# Editing an antibody Fv against a Clostridium methyltransferase

The target is a Clostridium methyltransferase, or possibly one domain of it: MNNREFFNSLAYKWDEMCHHDDKKIRKILQLSDIEKGSKILDIGTGTGILISYLLEKSPSKLVAVDISENMIEVAREKYKKENVEFVVSDIMNFNEGRYDYSATRCNVKSVA

The starting Fv, with heavy (H:) and light (L:) chains each numbered sequentially: VH: QVQLTESGPGLVAPSQSLSITCTVSGFSLTSYNMHWVRQPPGKGLEWLVVIYHDDDKDYNSALKSRLSISKDNSKSQVFLKMNSLQTDDTAMYYCARYAADSYWGQGTTLTVSS VL: DIELTQSPATLSVTPGDSVSLSCRASQSVQEEFHWYQQKSHESPRLLIKYTSKSASGIPSRFSGSGSGTDFTLSINSVETEDFGMYFCQQGGDNTYTFGGGTKLEIK

Structure prediction before any mutation:
């Protein structure tokens, strides 16, 4: 089973698996010092677990990438009303666009 | 496994209010948006309302003044209320989860009759 | 609001026939266009999502196509289990809209 197939099989249960991480996520984002109006790349977004937290930082652009088509479908529907660009791509090779910050499930860092 | 089950009063008099509940299992209401759809006997499907994962809402514009929706994430329940019922509100009422694949409950029948 | 008009209202066919069901939108629909099947006394079942992508477990004889305002569900070699109602649905605005349905019945 390749990575794409593995994450597709988990898409429907992803948020349940990560539910208890709210306090950890808020702490990481508190320490990350993300500026309002930043361009943010969410790498390995899954079902969009970080997106609501990242949107609280009022980004000018938020792009969310995952290799799993099913996870992106869940995230796209979940955040249908939000201005988020969703991309199905191999996250190891994704290099489109320019961003001020990149985020993964447990890490945020400045790209610039 | 994903399950959705509607429950409601069955029979209601005109001018009264409908309250129906969708109870879900196999997923969290914080992870998915939830919809209500109705189907009058022998007729097509009519979308009513969506409640988003973060409690935001959008309504069928023709019915907005009579509809309200809420949920209790900890009880895995979604609640639909419709006021000022008339006989043409008689229908099967479904809750549905729309993401990646679509899941529907089996529906609950509402009859509005004197 | 986007309105969907399905045609024909009824298709009477013999098993083995190939058929096409049409759905026309009042405004362009970009990506969120889907097809559902509903058999008698059952809840709707998703067949085709995003115009042309098969839902999980759907036989390959079902396919979708179209763009803009004109969309088609095709069934290659209808089987007896395929008889029932078919609905198109769009979710490209802040609301969701179903078509009026096409009944597929045995000739």
């Amino acid at each position: 089973m390749n990575n794409r197939e593995f994450f597709n099989s988990l898409a429907y249960k992803w948020d349940e698996m990560c539910h208890h991480d709210d306090k950890k996520i808020r702490k990481i984002l508190q320490l990350s010092d993300i500026e309002k109006g930043s361009k943010i790349l969410d790498i390995g977004t899954g079902t969009g677990i970080l997106i609501s937290y990242l949107l609280e930082k009022s980004p000018s652009k938020l792009v969310a990438v995952d290799i799993s088509e099913n996870m992106i479908e869940v995230a796209r529907e979940k955040y249908k009303k939000e201005n988020v660009e969703f991309v199905v791509s191999d996250i190891m090779n994704f290099n489109e666009g320019r961003y001020d910050y990149s985020a993964t499930r447990c890490n945020v860092k400045s790209v610039a | 496994q994903v399950q959705l089950t509607e429950s409601g009063p069955g029979l209601v008099a005109p001018s009264q209010s409908l309250s129906i509940t969708c109870t879900v299992s196999g997923f969290s209401l914080t992870s998915y948006n939830m919809h209500w759809v109705r189907q009058p006997p022998g007729k097509g499907l009519e979308w009513l309302v969506v409640i988003y994962h973060d409690d935001d809402k959008d309504y069928n514009s023709a019915l907005k003044s009579r509809l309200s929706i809420s949920k209790d994430n900890s009880k895995s329940q979604v609640f639909l209320k419709m006021n000022s019922l008339q006989t043409d509100d008689t229908a099967m009422y479904y809750c549905a989860r729309y993401a990646a694949d679509s899941y529907w409950g089996q529906g609950t029948t509402l009859t509005v009759s004197s | 609001d986007i309105e969907l008009t399905q045609s024909p209202a009824t298709l009477s066919v013999t098993p083995g026939d190939s058929v096409s069901l049409s759905c026309r939108a009042s405004q362009s629909v970009q990506e969120e266009f889907h097809w559902y099947q509903q058999k008698s006394h059952e809840s709707p079942r998703l067949l085709i999502k995003y115009t042309s992508k098969s839902a999980s477990g759907i036989p390959s004889r079902f396919s979708g196509s179209g763009s803009g305002t004109d969309f088609t569900l095709s069934i290659n070699s209808v089987e007896t289990e395929d008889f029932g109602m078919y609905f198109c649905q769009q979710g490209g605005d802040n609301t969701y809209t179903f078509g009026g349905g096409t009944k597929l019945e045995i000739k």

Every structure and every effect on binding described here is computed, not measured.

## The heavy-chain loops

The first variant is H:Ser31Ile + H:Tyr52Leu + H:Tyr98Leu + H:Ala100Glu. H:Tyr52 rests against Lys81 (target residues carry no prefix), while the other three graze the helix bearing Glu73, Val74 and Glu77. By the score, it is inferior to the starting design, which remains the baseline. No reliable pose emerges, but a glutamate near Glu73 may be repelled.

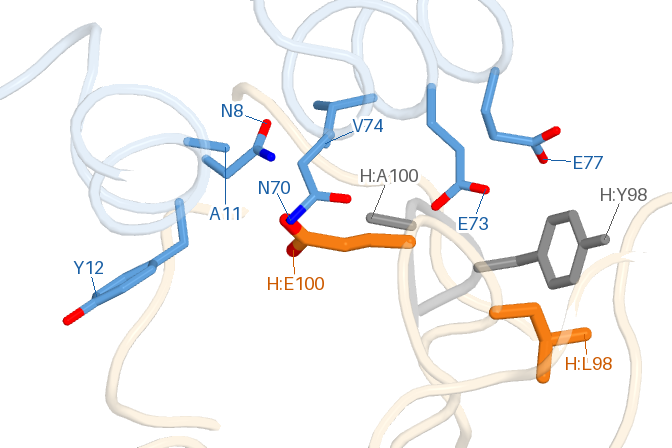
H:Ala100Glu and H:Tyr98Leu near Glu73, Val74 and Glu77, with old side chains gray, new ones orange and target residues blue. Each close-up shows one of several predicted models, with close polar atoms joined by dashes; a bond that most other predictions lack is treated as absent in the text.

Next comes H:Asn33Trp + H:Tyr52Ile + H:Asp58Gln + H:Tyr98Lys. H:Asn33 hydrogen-bonds to the backbone of Glu77, a residue H:Tyr98 brushes, while H:Tyr52 and H:Asp58 hold Lys81 by packing and a salt bridge. This variant also scores as inferior. Its placement is uncertain, and giving up two polar contacts is a plausible cost.

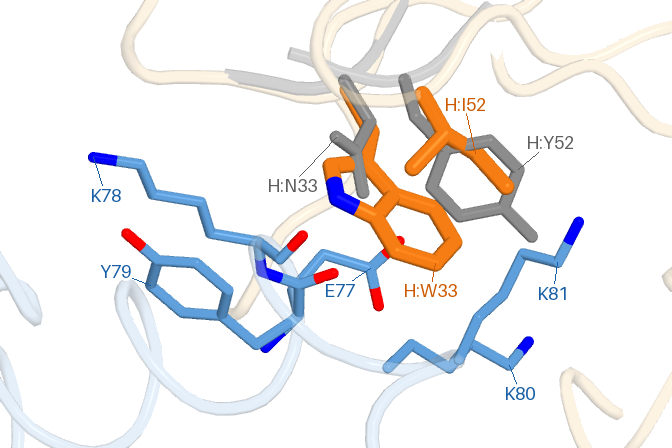
H:Asn33Trp and H:Tyr52Ile overlaid on the earlier pose, beside Glu77 and Lys81.

H:Tyr52Phe + L:Gly91Ser alters the ring against Lys81 and a residue whose backbone hydrogen-bonds to Lys80. The pair is superior by the score and becomes the baseline. Both contacts persist, as phenylalanine keeps a flat face for the lysine's hydrocarbon stem, so they do not explain the gain.

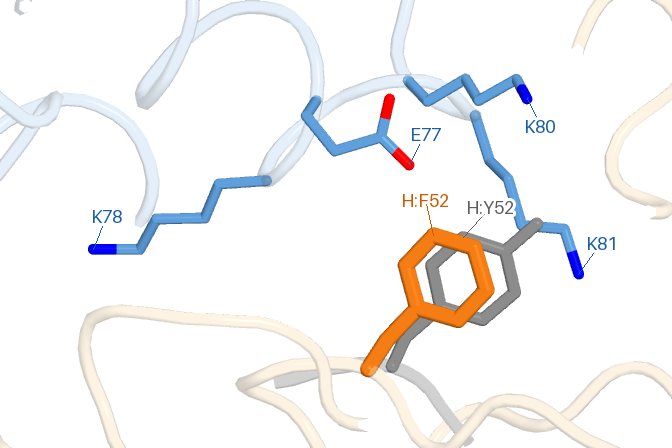
H:Tyr52Phe beside Lys80 and Lys81.

## Along the helix from Glu69 to Tyr79

In H:Thr30Gly + H:Tyr32Lys + L:Tyr50Trp + L:Thr95Ile, the outgoing tyrosines cover Val74 and Glu73 respectively. The H:Thr30 backbone bonds to Lys78, and L:Thr95 skims Lys80. The score marks this variant as far inferior. It has no dependable pose; lysine may be a poor partner for the nonpolar Val74.

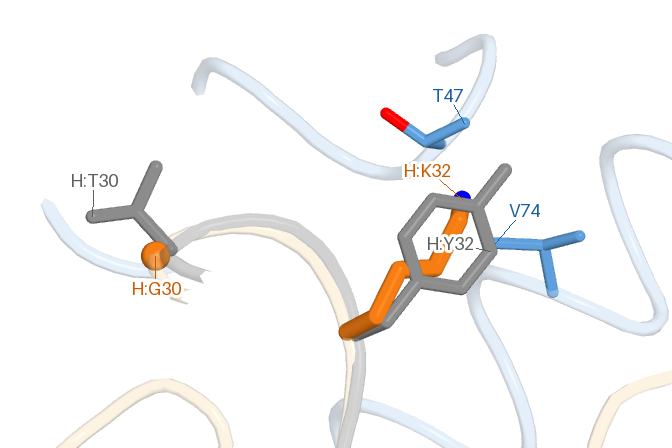
H:Tyr32Lys and H:Thr30Gly overlaid on the earlier pose, with Thr47 and Val74.

H:Ser31Leu + H:Tyr98Lys + H:Ala99Gly + L:Thr95Phe replaces one firm contact, H:Ala99 against Val74, and three glancing ones. The result is far inferior, with no trustworthy placement. Glycine removes a packing methyl group and could also loosen the third heavy-chain loop.

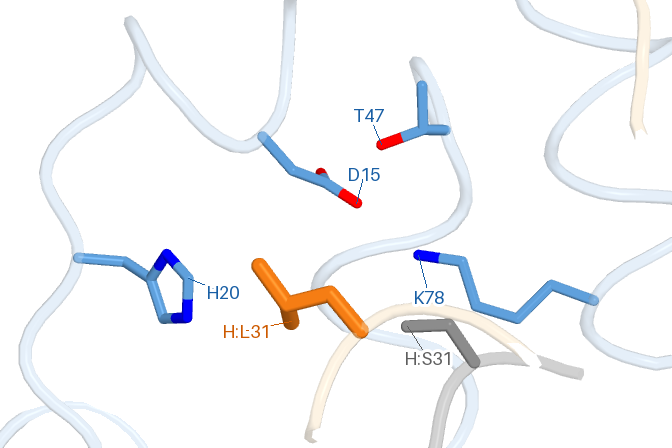
H:Ser31Leu near Asp15, Thr47 and Lys78.

H:Asn33Gly + H:Asp58Gln + L:Tyr50Phe + L:Gly92Val changes the partners of the Glu77 backbone, Lys81 and Glu73, plus a glycine with no lasting contact. It too is far inferior by the score. The complex is unresolved, though the same two polar side chains are missing as in the second variant, which suggests that one or both matter.

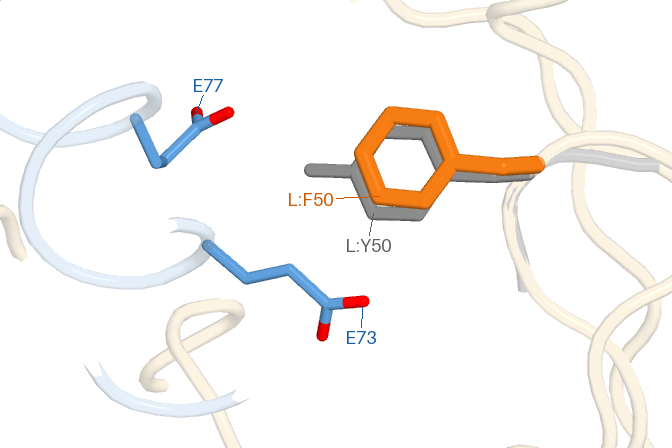
L:Tyr50Phe overlaid on the earlier pose, beside Glu73 and Glu77.

Consider H:His53Trp + H:Tyr98Phe + L:Lys53Arg. The histidine lies against Lys78 and Tyr79 and bonds to the Lys78 backbone, H:Tyr98 grazes Glu77, and L:Lys53 pairs with Glu69 and Glu73. Superior by the score, this variant becomes the baseline. Tryptophan keeps the histidine's contacts and reaches Ser52, arginine packs and pairs with Glu73, and phenylalanine still grazes Glu77, while H:Ala99 leaves Val74. A larger ring that retains an NH donor may help, although no edit is tested alone.

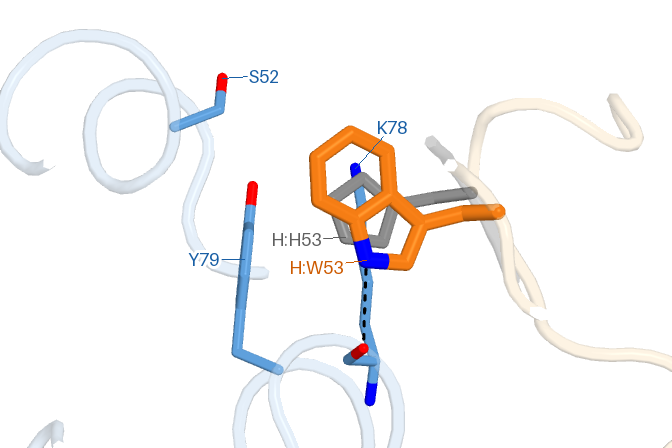
H:His53Trp with Ser52, Lys78 and Tyr79.

## Around Glu77 and Lys78

H:Thr30Pro + H:Trp53Tyr + H:Asp56Leu + L:Gly92Asp revisits that tryptophan. H:Thr30 bonds to Lys78 through its backbone, H:Asp56 forms a salt bridge with Lys81, and L:Gly92 brushes Lys80. The variant proves far inferior. Tyrosine packs as tryptophan does but bonds to Glu82 instead of the Lys78 backbone. Proline loses its predecessor's bond, leucine keeps only packing, and aspartate finds no stable partner. These losses, with L:Glu32 now near the like-charged Glu77, probably outweigh a new bond from H:Ser31 to Lys78.

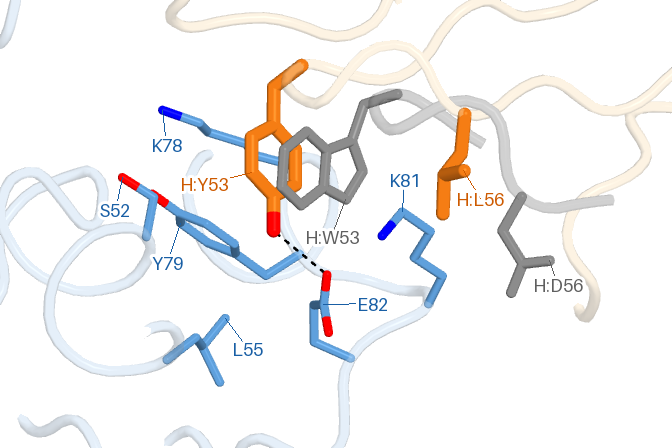
H:Trp53Tyr and H:Asp56Leu among Lys78, Tyr79, Lys81 and Glu82.

With H:Thr30Ile + H:Asn33Thr + L:Tyr50Phe + L:Gly92Asp, the contacts at stake are hydrogen bonds to Lys78 and Glu77, packing against Glu73 and a light touch on Lys80. The score is far inferior, and no pose is convincing. Threonine may be too short to reach the Glu77 backbone.

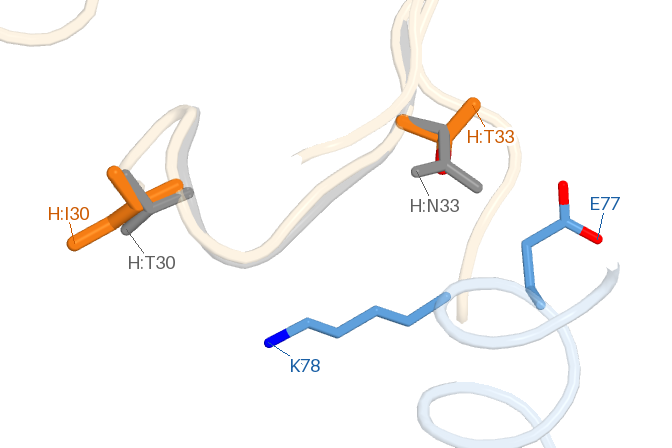
H:Asn33Thr and H:Thr30Ile overlaid on the earlier pose, by Glu77 and Lys78.

The next variant is H:Tyr32Phe + H:His35Tyr + H:Asp54Tyr + L:Arg53Lys. In the baseline these residues respectively cover Val74, skim Glu77, sit near the like-charged Glu82 and pair with Glu73. The combination is inferior by the score. Yet H:Phe32 still covers Val74, H:Tyr35 bonds to Glu77, the charge conflict disappears, and L:Lys53 keeps the salt bridge. Losses elsewhere may be responsible: H:Thr30 gives up its Lys78 bond, H:Trp53 leaves Ser52, and H:Asp56 stops packing against Lys81.

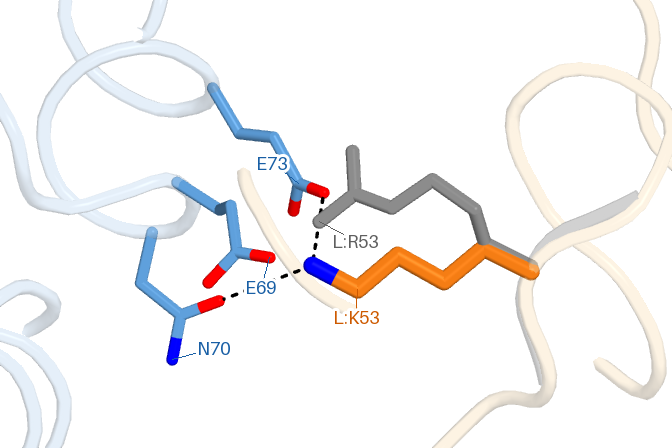
L:Arg53Lys near Glu69, Asn70 and Glu73, with the old binder overlaid on the new pose.

H:His35Lys + H:Phe98Arg + L:Arg53Ile edits two residues at the fringe of Glu77 and the arginine paired with Glu73. By the score it is far inferior, and it cannot be placed reliably. Isoleucine cannot form the salt bridge, and the new charges may be hard to bury, even beside a glutamate.

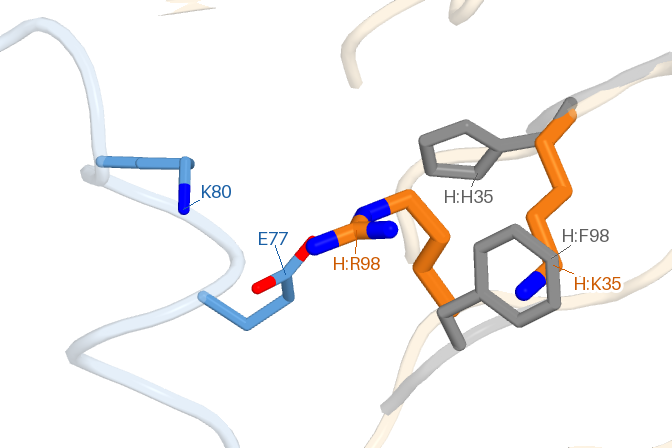
H:Phe98Arg and H:His35Lys overlaid on the earlier pose, with Glu77 and Lys80.

## The target loops at Tyr12, Lys80 and Lys81

In H:Ala100Pro + L:Phe33Leu + L:Asn94Tyr, the alanine just reaches Val74, the asparagine grazes Lys80 and Lys81, and the phenylalanine has no consistent target contact. The variant is superior and is carried forward. Proline nestles against Tyr12, Asn70 and Val74, tyrosine lies along both lysines, and H:Ala99 regains Val74, while leucine stays out of contact. Filling two loosely occupied sites is the likely benefit.

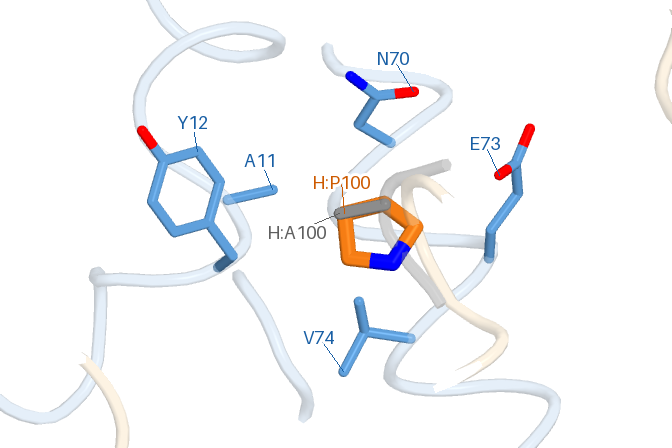
H:Ala100Pro near Tyr12, Asn70 and Val74, with the old binder overlaid on the new pose.

H:Trp53Tyr + H:Asp56Tyr + L:Lys49Phe replaces the ring on Lys78 and Tyr79, a salt bridge to Lys81, and a framework lysine that bonds to Asn70 and pairs with Glu73. This set scores as far inferior. No clear pose results, but removing two salt bridges and the tryptophan's NH together may be too costly.

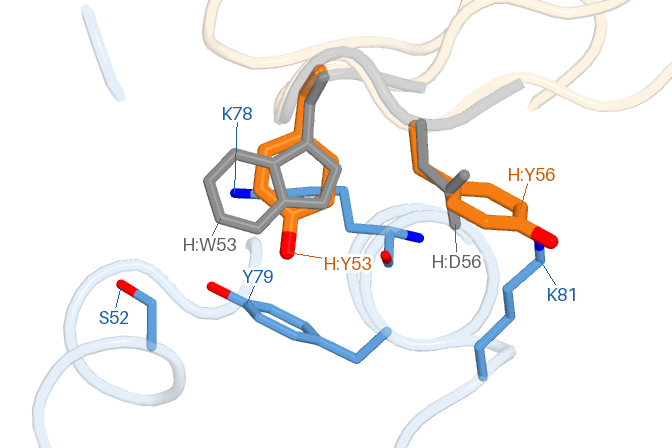
H:Trp53Tyr and H:Asp56Tyr overlaid on the earlier pose, with Lys78, Tyr79 and Lys81.

H:Ser31Asp + L:Tyr50Asp + L:Asp93Asn + L:Tyr94Arg follows. H:Ser31 now bonds to Asp15, L:Tyr50 covers Glu73, the L:Asp93 backbone bonds to Lys80, and L:Tyr94 meets both lysines. The outcome is far inferior, without a credible pose. Repulsion is a reasonable guess, since the edits put acids beside Asp15 and Glu73 and a base beside the lysines.

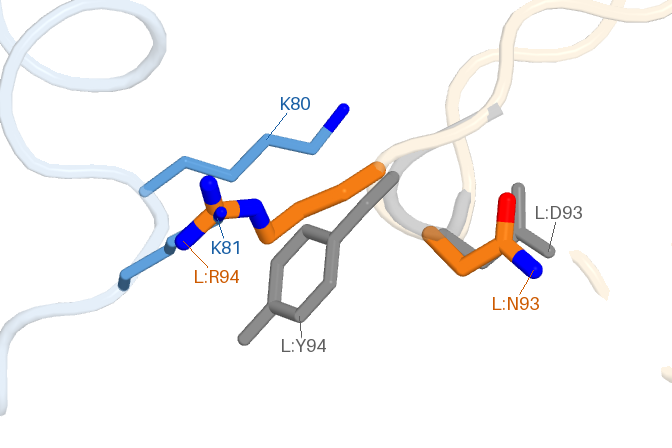
L:Tyr94Arg and L:Asp93Asn overlaid on the earlier pose, by Lys80 and Lys81.

Now take H:Tyr32Phe + H:Asp56Tyr + L:Gly92Lys + L:Thr95Pro. H:Tyr32 covers Val74 and bonds to the Ala11 backbone, H:Asp56 pairs with Lys81, and neither light-chain residue has a lasting contact. The score rates it superior, making it the baseline. H:Phe32 only skims Tyr12 and Val74, H:Tyr56 lies against Lys81, L:Lys92 grazes Lys80, and L:Pro95 stays clear. H:Asp54 takes over the Lys81 salt bridge as H:Asp58 lets go, H:His35 bonds to Glu77, and L:Glu32 no longer crowds Glu77. The gain may come from these rearranged neighbours.

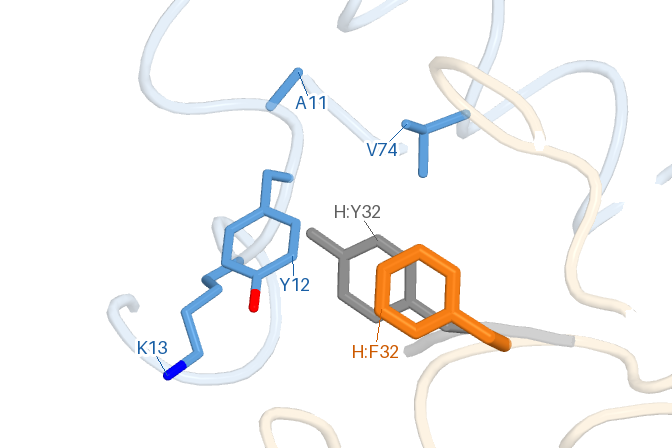
H:Tyr32Phe near Ala11, Tyr12 and Val74.

In H:Tyr103Ile + L:Ser91Tyr + L:Tyr94Trp, the heavy-chain tyrosine brushes Tyr12, and the light-chain residues hold Lys80 by a backbone bond and packing. The variant is inferior by the score. Both Lys80 contacts survive, but isoleucine has no steady partner, H:Ala99 leaves Val74, and L:Tyr96 loses its bond to Glu77. The larger rings may displace their neighbours.

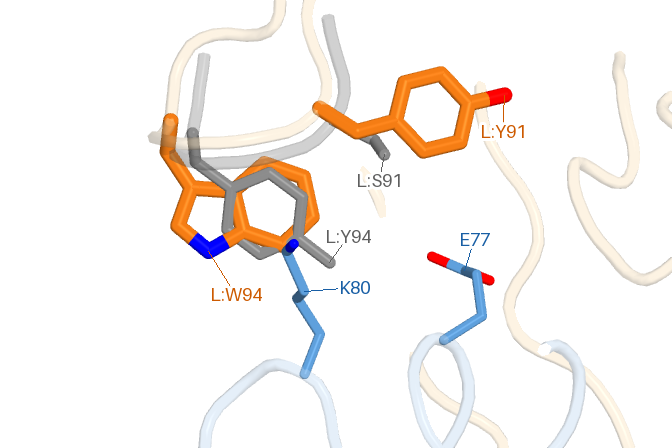
L:Ser91Tyr and L:Tyr94Trp beside Glu77 and Lys80.

## The whole interface

The best design is the last baseline, far superior to the start by the score and with a confidently predicted interface. Its heavy chain carries H:Tyr32Phe + H:Tyr52Phe + H:His53Trp + H:Asp56Tyr + H:Tyr98Phe + H:Ala100Pro. Its light chain carries L:Phe33Leu + L:Lys53Arg + L:Gly91Ser + L:Gly92Lys + L:Asn94Tyr + L:Thr95Pro.

Its sequence: VH: QVQLTESGPGLVAPSQSLSITCTVSGFSLTSFNMHWVRQPPGKGLEWLVVIFWDDYKDYNSALKSRLSISKDNSKSQVFLKMNSLQTDDTAMYYCARFAPDSYWGQGTTLTVSS VL: DIELTQSPATLSVTPGDSVSLSCRASQSVQEELHWYQQKSHESPRLLIKYTSRSASGIPSRFSGSGSGTDFTLSINSVETEDFGMYFCQQSKDYPYTFGGGTKLEIK

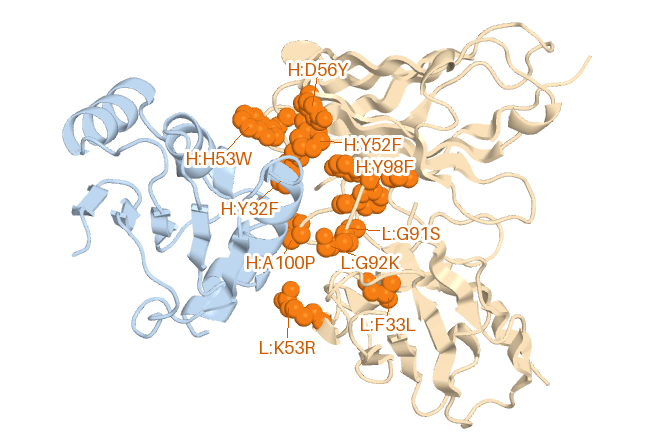
The final complex, with the target pale blue, the binder pale orange and side chains that differ from the start as orange spheres.

The predictions favor a binder that follows the changing chemistry along the target's helix. At the acidic end, Glu73 takes positive partners, L:Lys49 and L:Arg53, and the ring of L:Tyr50. Val74 suits compact nonpolar residues, H:Ala99 and H:Pro100. Glu77 takes hydrogen bonds from H:Asn33, H:His35 and L:Tyr96, while Lys78 and Tyr79 suit H:Trp53, a large ring with a donor. Beyond the helix, Lys80 and Lys81 favor aromatic packing from H:Phe52, H:Tyr56 and L:Tyr94, with L:Glu32 and H:Asp54 meeting their charges.

The predictions disfavor variants that replace H:Asn33 or L:Tyr50, remove the ring at H:52 or H:98, put tyrosine at H:53, strip a positive partner from Glu73, or add acids beside it. Each of those edits comes with others, so treat them as patterns to avoid rather than isolated causes.